# Mutating a nanobody against a bacterial RelE/StbE family toxin

The target, an addiction module toxin of the RelE/StbE family: MTAYKFVTTTTFDKEFKKLDKNVQKIIAKYIKSNLINSTNPFLKGKALTANLKGIWRYRIMNYRLLVEIKEEKFIIKALSIGHRREIYNLK

The starting nanobody, numbered sequentially rather than by an antibody scheme: QVQLAESGGGLVQPGGSLRLSCSASGGDFDKYSFGWYRQAPGKQRELVASIGPAAFGITNYADSVKGRFTISRDNVEKRVYLEMNNLKPEDTAVYYCNALRESEEYWGQGTQVTVSS

Here is the predicted structure of the unmutated complex.
């Protein structure tokens, strides 16, 4: 079994930096436990595959995390993070 | 552009330990995810361990090395390490350092690890 790499985008980095430090820690712990170190990274996610290939959404308290999972390259890329009202405006 | 240089490989007996080091220059070290890959003769290159950007410190390991290998990064010295314990003949390979950021990917030239009696 091949391990997944975790990477981020410039967009995610900017959004993440705006969050309170306590929220940052919660989100980082969530990613580690449920995506990277998980036996099934898809389990808690909702696929947006109808319109966005390989894009998954995760709920972390009042925040929403969008990631791309590139299964063929074993990469999990964080695309966006924000409060559920803000991220939902992106549909 | 990021330049990567590996060191610390060598010949070791089964059960032994090695520490690989990867120095990185150029680019914004903190923004990159790093990985150690290995390639044995006749096999495909496989990811052994990864560590996310500095802000996250998230690590992951191939099942074959969990509990034996530890990846870490020194964000001040701009180095990535792979501590390899309880080495087995199956760990024999060329080990490569990899840096990844969005669509940017860089590789080192590799360092040989040989585990043999």
């Amino acid at each position: 079994m091949t391990a997944y790499k975790f990477v981020t985008t410039t967009t995610f980095d900017k959004e993440f930096k705006k969050l309170d430090k306590n929220v940052q820690k919660i989100i980082a712990k969530y990613i580690k436990s449920n995506l990277i170190n998980s036996t099934n990274p898809f389990l808690k996610g909702k696929a947006l595959t109808a319109n966005l290939k390989g894009i998954w959404r995760y709920r972390i308290m009042n925040y929403r995390l969008l990631v791309e999972i590139k299964e063929e390259k074993f990469i999990i890329k964080a695309l966006s993070i924000g409060h559920r009202r803000e991220i939902y405006n992106l549909k | 552009q990021v330049q990567l240089a590996e060191s610390g490989g060598g010949l070791v007996q089964p059960g032994g330990s090695l520490r690989l080091s990867c120095s990185a220059s150029g680019g914004d070290f903190d923004k990159y995810s790093f990985g150690w890959y290995r390639q044995a003769p006749g096999k495909q290159r496989e990811l052994v361990a990864s560590i996310g950007p500095a802000a996250f410190g998230i690590t992951n390991y191939a099942d074959s090395v969990k509990g034996r290998f530890t990846i870490s990064r020194d964000n001040v010295e701009k180095r990535v390490y792979l501590e390899m314990n309880n080495l087995k003949p199956e760990d024999t390979a060329v080990y490569y350092c990899n840096a990844l950021r969005e669509s940017e990917e860089y590789w080192g030239q590799g360092t040989q690890v040989t585990v043999s009696s």

All structures and binding changes described here were predicted by computation, and none was measured.

## N98->L/L100->I

Swapping in N98->L/L100->I was predicted to make the starting nanobody a much weaker binder. In its CDR3, N98 had hydrogen-bonded to target K5, while L100 lay against target K5, V7 and I75. The variant had no reliable binding pose. A leucine side chain cannot accept lysine's hydrogen bond, a plausible cause, although isoleucine's different branching may have contributed.

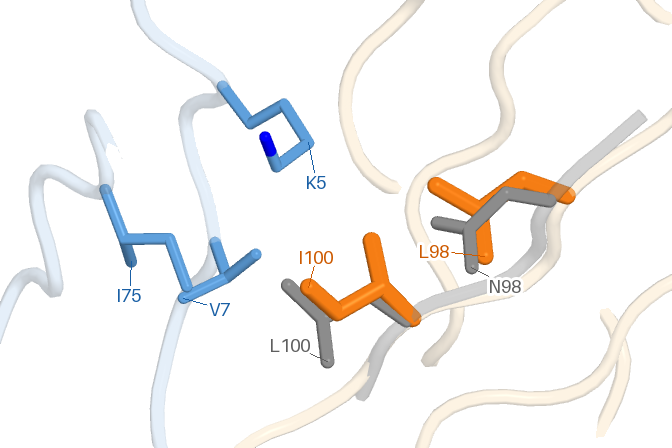
N98->L/L100->I near target K5, V7 and I75, with old side chains gray, new ones orange and target residues blue. Throughout, dashed lines are the polar contacts of just the one model drawn; the discussion ignores those that don't recur across predictions.

## F34->R/R101->N

Against the starting design, still the running best, F34->R/R101->N lost heavily on predicted affinity, and its placement became uncertain. CDR3's R101 had formed hydrogen bonds with target T8 and T10 and a salt bridge with D13, which short, neutral asparagine could hardly reproduce. CDR1's F34 had only grazed target K5, but a charge there may have disturbed the nanobody itself.

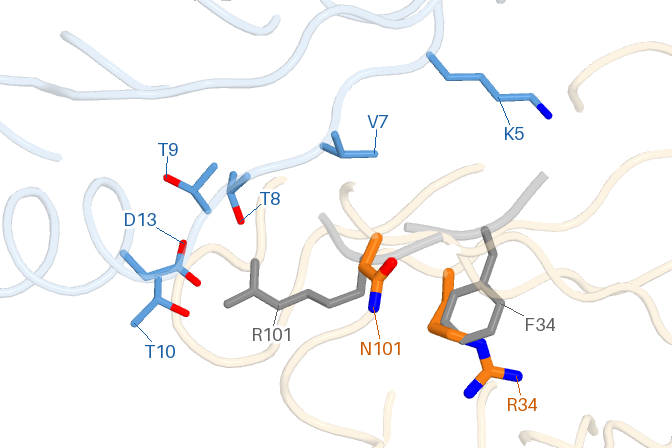
F34->R/R101->N beside target K5, T8, T10 and D13.

## S33->G/R101->K

S33->G/R101->K was predicted to leave the nanobody a far poorer binder, again without a dependable pose. S33 in CDR1 had hydrogen-bonded to the backbone of target F6, and glycine removed its hydroxyl. Lysine kept R101's charge but lacked its broad array of hydrogen-bond donors. Either loss could have mattered.

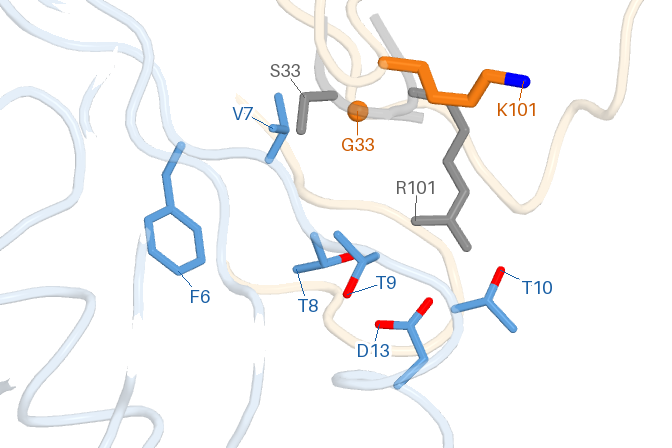
S33->G/R101->K beside target F6, T8, T10 and D13.

## G52->A/F56->Y

Predicted affinity increased following G52->A/F56->Y, and this variant became the running best. In CDR2, F56 had nestled among target F6, T8, F12, F16 and A28. Tyrosine kept all but A28 and added a hydrogen bond to target D13, so the ring apparently suited a hydrophobic patch with a polar rim. A52 rested against target F6, which glycine had only brushed, while the binder's P53 lost that contact. The two mutations' contributions could not be separated.

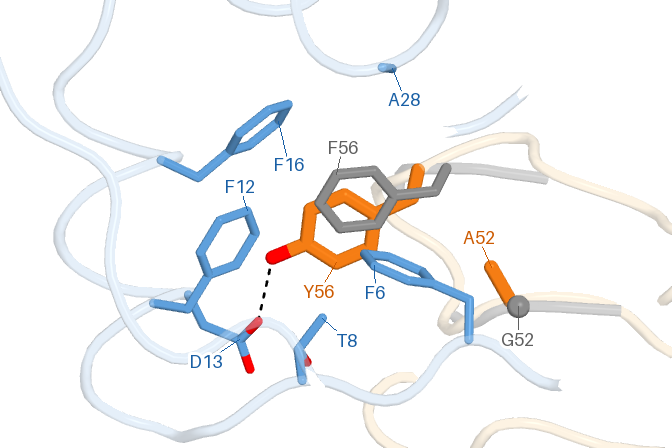
G52->A/F56->Y among target F6, T8, F12, D13, F16 and A28.

## L100->E/R101->H

The L100->E/R101->H substitutions enhanced predicted affinity and were carried forward. Glutamate gave up leucine's contact with target I75, stayed against V7 and formed a salt bridge with K5. R101, which in the running best hydrogen-bonded only to target T10, gave way to a histidine that leaned on T9 and T10 and hydrogen-bonded to D13. The binder's E102 also gained a backbone-to-backbone hydrogen bond with target T8. Better charge pairing and a closer CDR3 fit probably both helped.

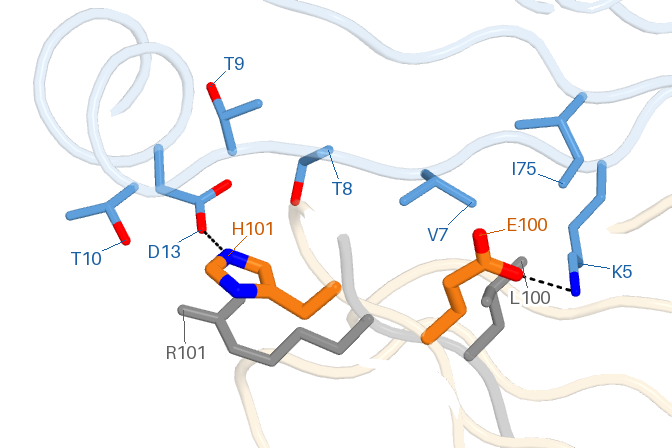
L100->E/R101->H beside target K5, V7, T9, T10, D13 and I75.

## A55->I/S103->T

For this binder, A55->I/S103->T helped predicted binding, and both mutations joined the running best. A55 in CDR2 had scarcely reached target F16, whereas isoleucine settled against F16 and K17 on a target helix. In CDR3, S103 had skimmed target K77, and threonine made no lasting contact. The added hydrophobic surface at position 55 was therefore the likelier source of the gain.

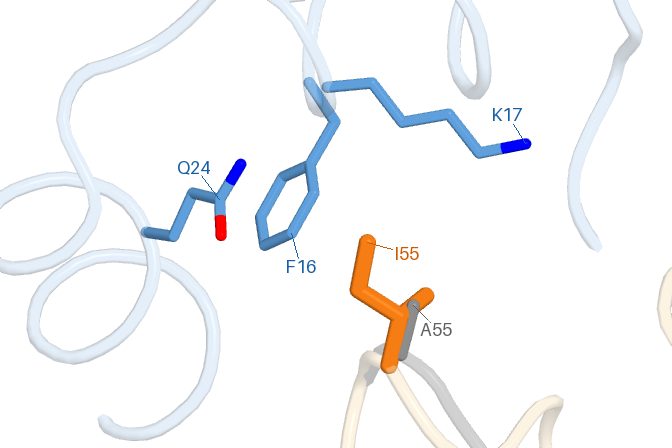
A55->I near target F16, K17 and Q24.

## G57->L/E102->P

Introducing G57->L/E102->P was expected to weaken binding greatly, and no trustworthy pose emerged. The binder's E102 had lain against target T9, hydrogen-bonded to T10 and used its backbone to bond with T8 and K77. Proline lacks both a carboxylate and a backbone NH, so it probably broke this network. G57 had barely met target K32, but leucine may have strained CDR2.

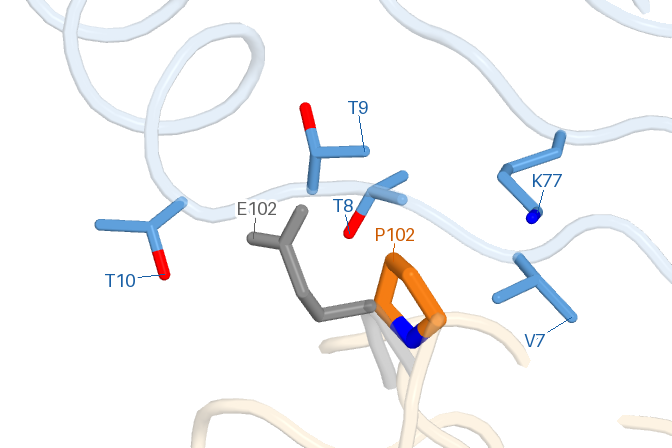
E102->P beside target T8, T9, T10 and K77.

## F34->D/Y56->R

The F34->D/Y56->R variant lost badly to the running best on predicted affinity. The pose shifted, and neither new residue held a steady target contact. The binder's Y37 also lost its hydrogen bond to target K5, and I55 left target K17. Arginine was presumably a poor replacement for the ring beside target F6, F12 and F16, while aspartate at 34 may have unsettled the nanobody's fold.

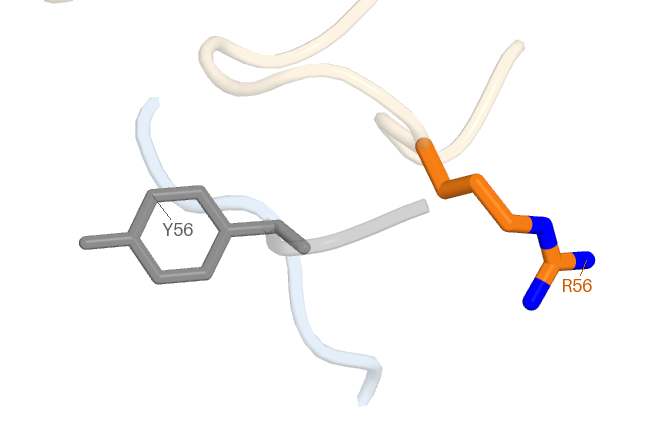
Y56->R, with the old binder laid onto the new pose and no target residue near enough to draw.

## S33->I/H101->V

Against the running best, S33->I/H101->V was predicted to give a much poorer binder, one that could not be placed with confidence. S33 had bonded to the backbone of target F6 and touched V7, and H101 had bonded to target D13. Both replacements were branched hydrocarbons, which likely left those polar partners unsatisfied.

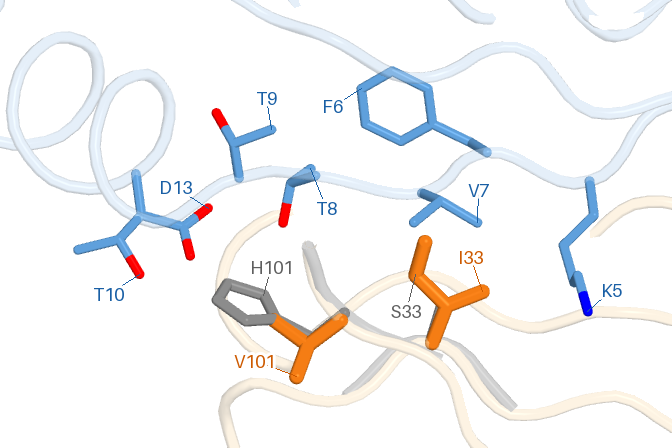
S33->I/H101->V, laid onto the earlier design's pose, near target F6, V7, T9, T10 and D13.

## K31->N/Y56->H

Computed affinity fell sharply following K31->N/Y56->H. Histidine still met target F12 and F16 but lost tyrosine's contacts with F6 and T8 and its hydrogen bond to D13. The smaller ring seemed unable to span the patch. Position 31 in CDR1 touched the target only lightly before and after, and a new contact between the binder's I58 and target K32 did not compensate.

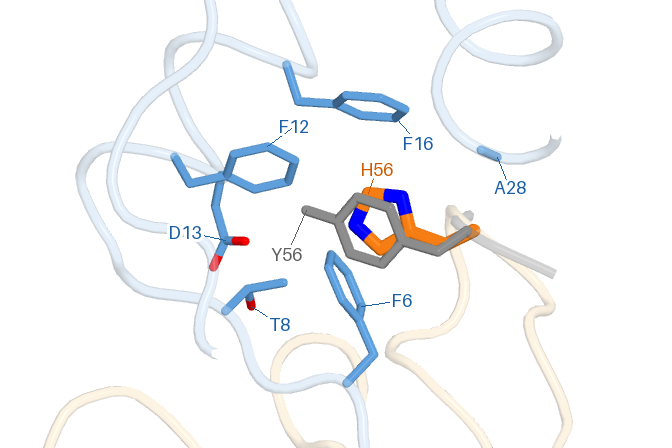
Y56->H among target F6, T8, F12, D13 and F16.

## S50->R/Y56->F

The S50->R/Y56->F substitutions greatly reduced predicted affinity and left no credible pose. Phenylalanine removed the hydroxyl that reached target D13, but the starting design had docked with F56. That cast more suspicion on R50, which put a long, positive side chain where CDR2's small serine had sat against the equally positive target K5.

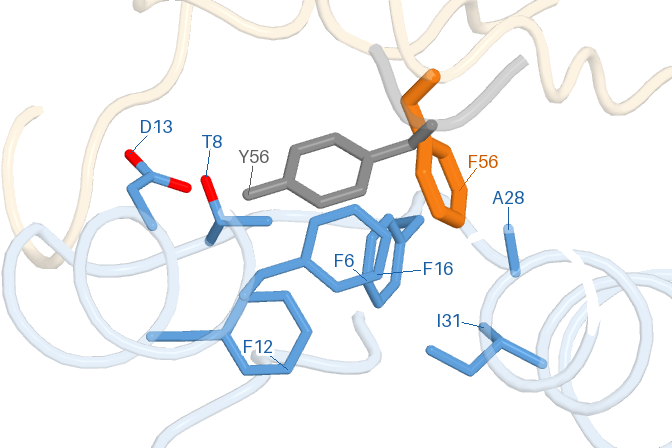
Y56->F, laid onto the earlier design's pose, among target F6, F12, D13 and F16.

## G57->D/H101->L

G57->D/H101->L severely hindered predicted binding. Leucine only grazed target V7 and T8, losing histidine's fit against T9 and T10 and its bond to D13, which again suggested that this site needed a suitably shaped hydrogen-bond donor. D57 found no stable partner, despite target K32 nearby, although the binder's I58 gained contact with that lysine.

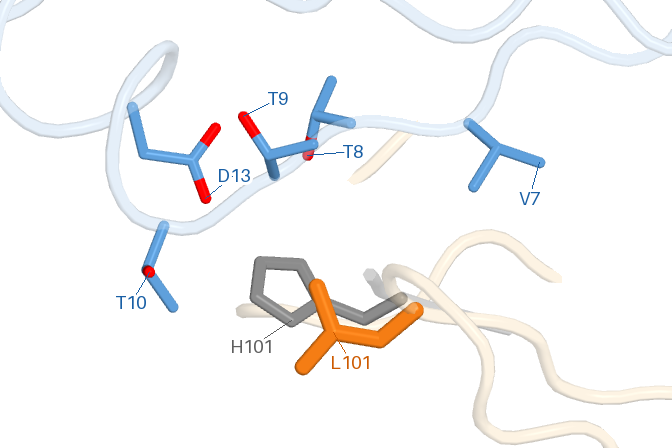
H101->L near target V7, T8, T9, T10 and D13.

## I58->L/T59->S

Swapping in I58->L/T59->S left an about equally good binder in the prediction, so the running best was kept. In CDR2, leucine preserved isoleucine's contacts with target F6, I31 and I36 and added K32. Serine dropped threonine's faint contacts with target K32 and N37. This hydrophobic site apparently accepted either aliphatic shape at 58.

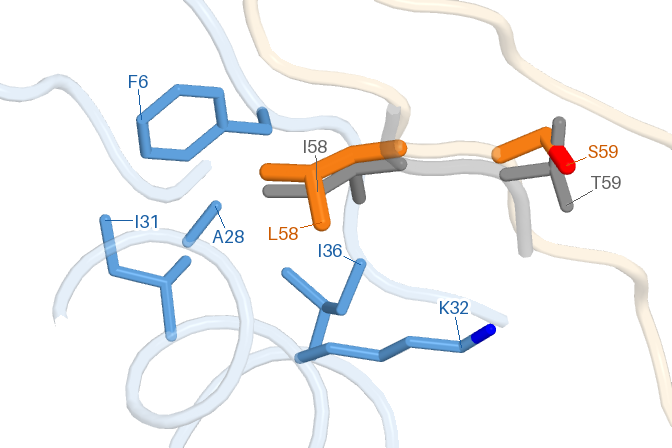
I58->L/T59->S near target F6, I31, K32 and I36.

## F34->I/E102->Y

Against the running best, the F34->I/E102->Y variant lost on predicted affinity. Y102 retained the backbone bonds to target T8 and K77 and the contact with T9, but glutamate's hydrogen bonds to T10 disappeared. That pointed to a role for the carboxylate, though I34 also lost phenylalanine's slight contact with target K5 and could have shared the blame.

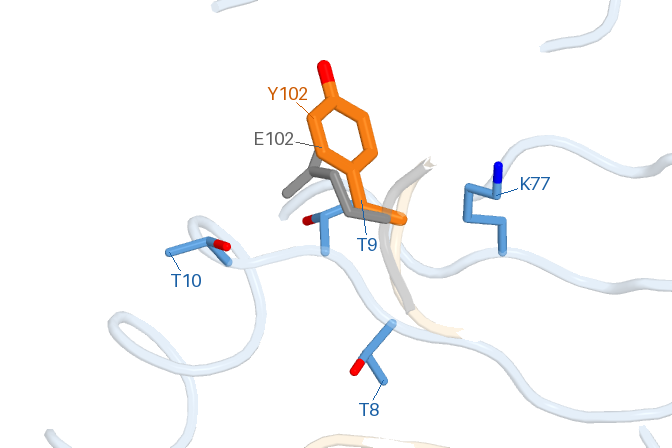
E102->Y beside target T8, T9, T10 and K77.

## E100->N/E102->Y

E100->N/E102->Y was predicted to make a far poorer binder, with no convincing pose. Since Y102 had still docked in the previous variant, the added damage plausibly came from N100. Neutral asparagine could not keep E100's salt bridge to target K5, so polar anchors on both sides of H101 were removed together.

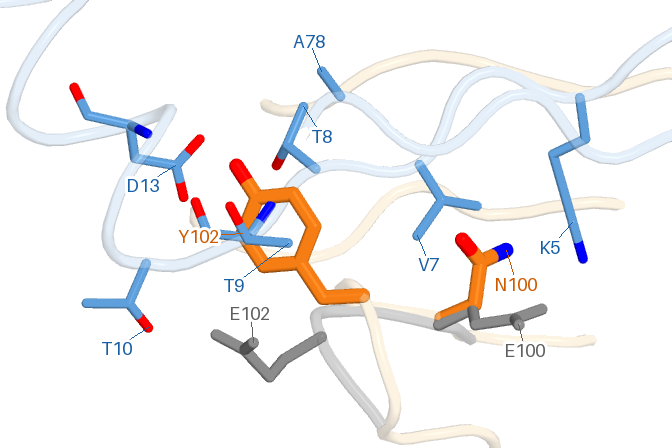
E100->N/E102->Y, laid onto the earlier design's pose, near target K5, V7, T8, T9 and T10.

## A52->L/E102->L

Predicted affinity dropped steeply following A52->L/E102->L, and the pose was unresolved. Leucine at 102 could not make glutamate's side-chain hydrogen bonds to target T10. At 52, where alanine by now only brushed target F6, the extra bulk may have crowded CDR2.

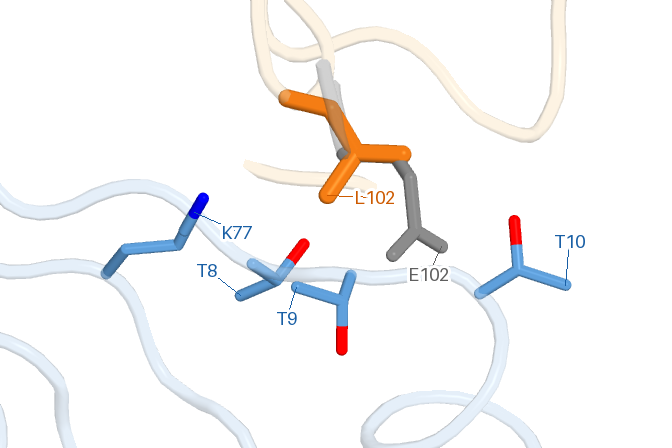
E102->L beside target T8, T9, T10 and K77.

## A52->L/I58->F

The A52->L/I58->F substitutions reduced predicted affinity, although the binder still docked. L52 pressed against target F6, while the binder's Y56 and residue 58 both lost touch with it. F58 instead met target A28 and K32 as well as I31 and I36. At target K5, the binder's Y37 traded its hydrogen bond for simple contact, and S33 gained a backbone bond. The larger side chains seemed to rearrange a good fit.

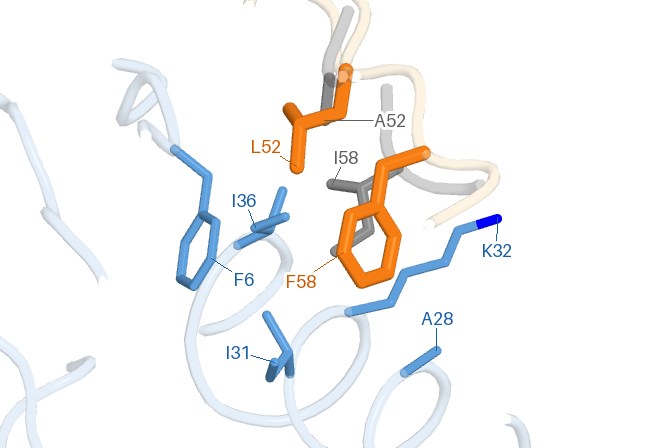
A52->L/I58->F near target F6, A28, I31, K32 and I36.

## S50->Y/Y56->F

For this binder, S50->Y/Y56->F strongly hindered predicted binding. F56 stayed in the aromatic patch and reached target A28, but lost the bond to D13. Y50 touched target F6 as well as K5, yet the binder's S33, I55 and I58 lost their contacts with target V7, K17 and F6, respectively, with I58 picking up K32. Bulk at 50 may have displaced its neighbours, compounding the missing hydroxyl.

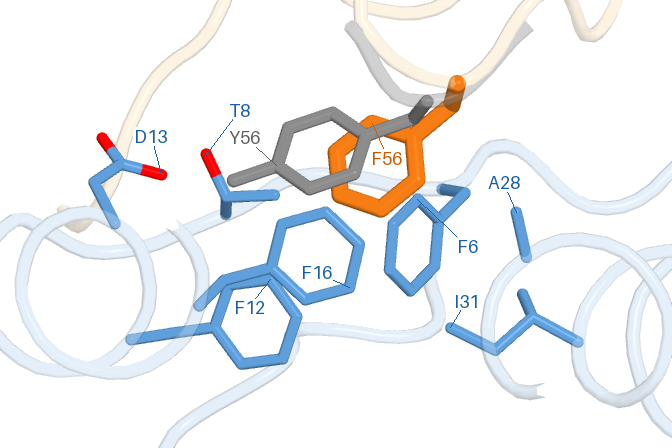
Y56->F among target F6, T8, F12, D13, F16 and A28.

## G57->N/T59->Y

With G57->N/T59->Y, the nanobody was predicted to bind about as well as the running best, which it did not replace. N57 skimmed target K32 as glycine had, showing that glycine was not essential there. Y59 lay against that lysine and hydrogen-bonded to it, improving on threonine's light touch. The contacts did not explain why this brought no gain.

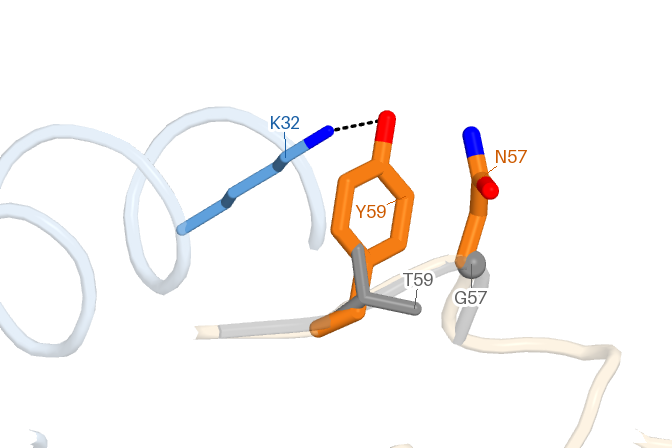
G57->N/T59->Y beside target K32.

## The best design and what this target wants

The best design carried G52->A/A55->I/F56->Y/L100->E/R101->H/S103->T, with a confidently modelled interface and far better predicted binding than the start.

Its sequence: QVQLAESGGGLVQPGGSLRLSCSASGGDFDKYSFGWYRQAPGKQRELVASIAPAIYGITNYADSVKGRFTISRDNVEKRVYLEMNNLKPEDTAVYYCNAEHETEEYWGQGTQVTVSS

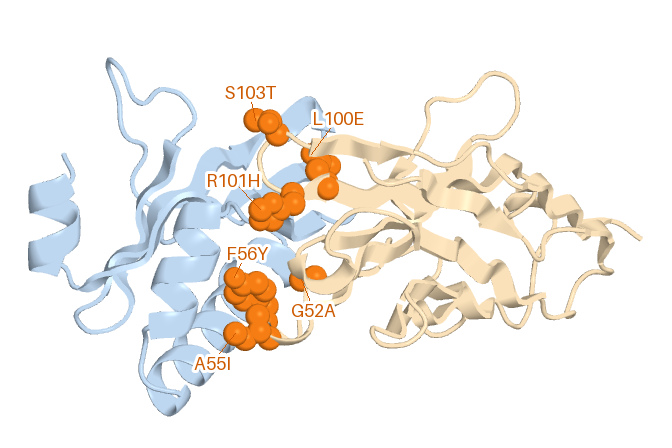
The whole final complex, with the target pale blue, the binder pale orange and side chains that differ from the start as orange spheres.

The predictions favored a hydrophobic CDR2 against the target's F6 and neighbouring helices. Tyrosine at binder position 56 covered target F6, F12 and F16 while bonding to D13. Medium-sized aliphatic residues flanked it, with isoleucine at 55 and isoleucine or leucine at 58. Small residues were preferred at 50 and 52, whereas 57 and 59 tolerated some change.

Along the target stretch from K5 to D13, the predictions favored polar partners from the binder: S33 for the F6 backbone, Y37, N98 and an acidic E100 for K5, H101 for D13, and E102 for T10, with its backbone pairing to T8. Binder framework residues L47, N60 and D63, never mutated, held the target's N-terminal end.

Because mutations came in pairs, each assignment remained an inference. Still, the predictions argued against replacing those polar anchors with hydrocarbons, shrinking or charging residue 56, crowding 50, 52 or 58, putting proline at 102, and replacing F34 despite its minimal contact with the target.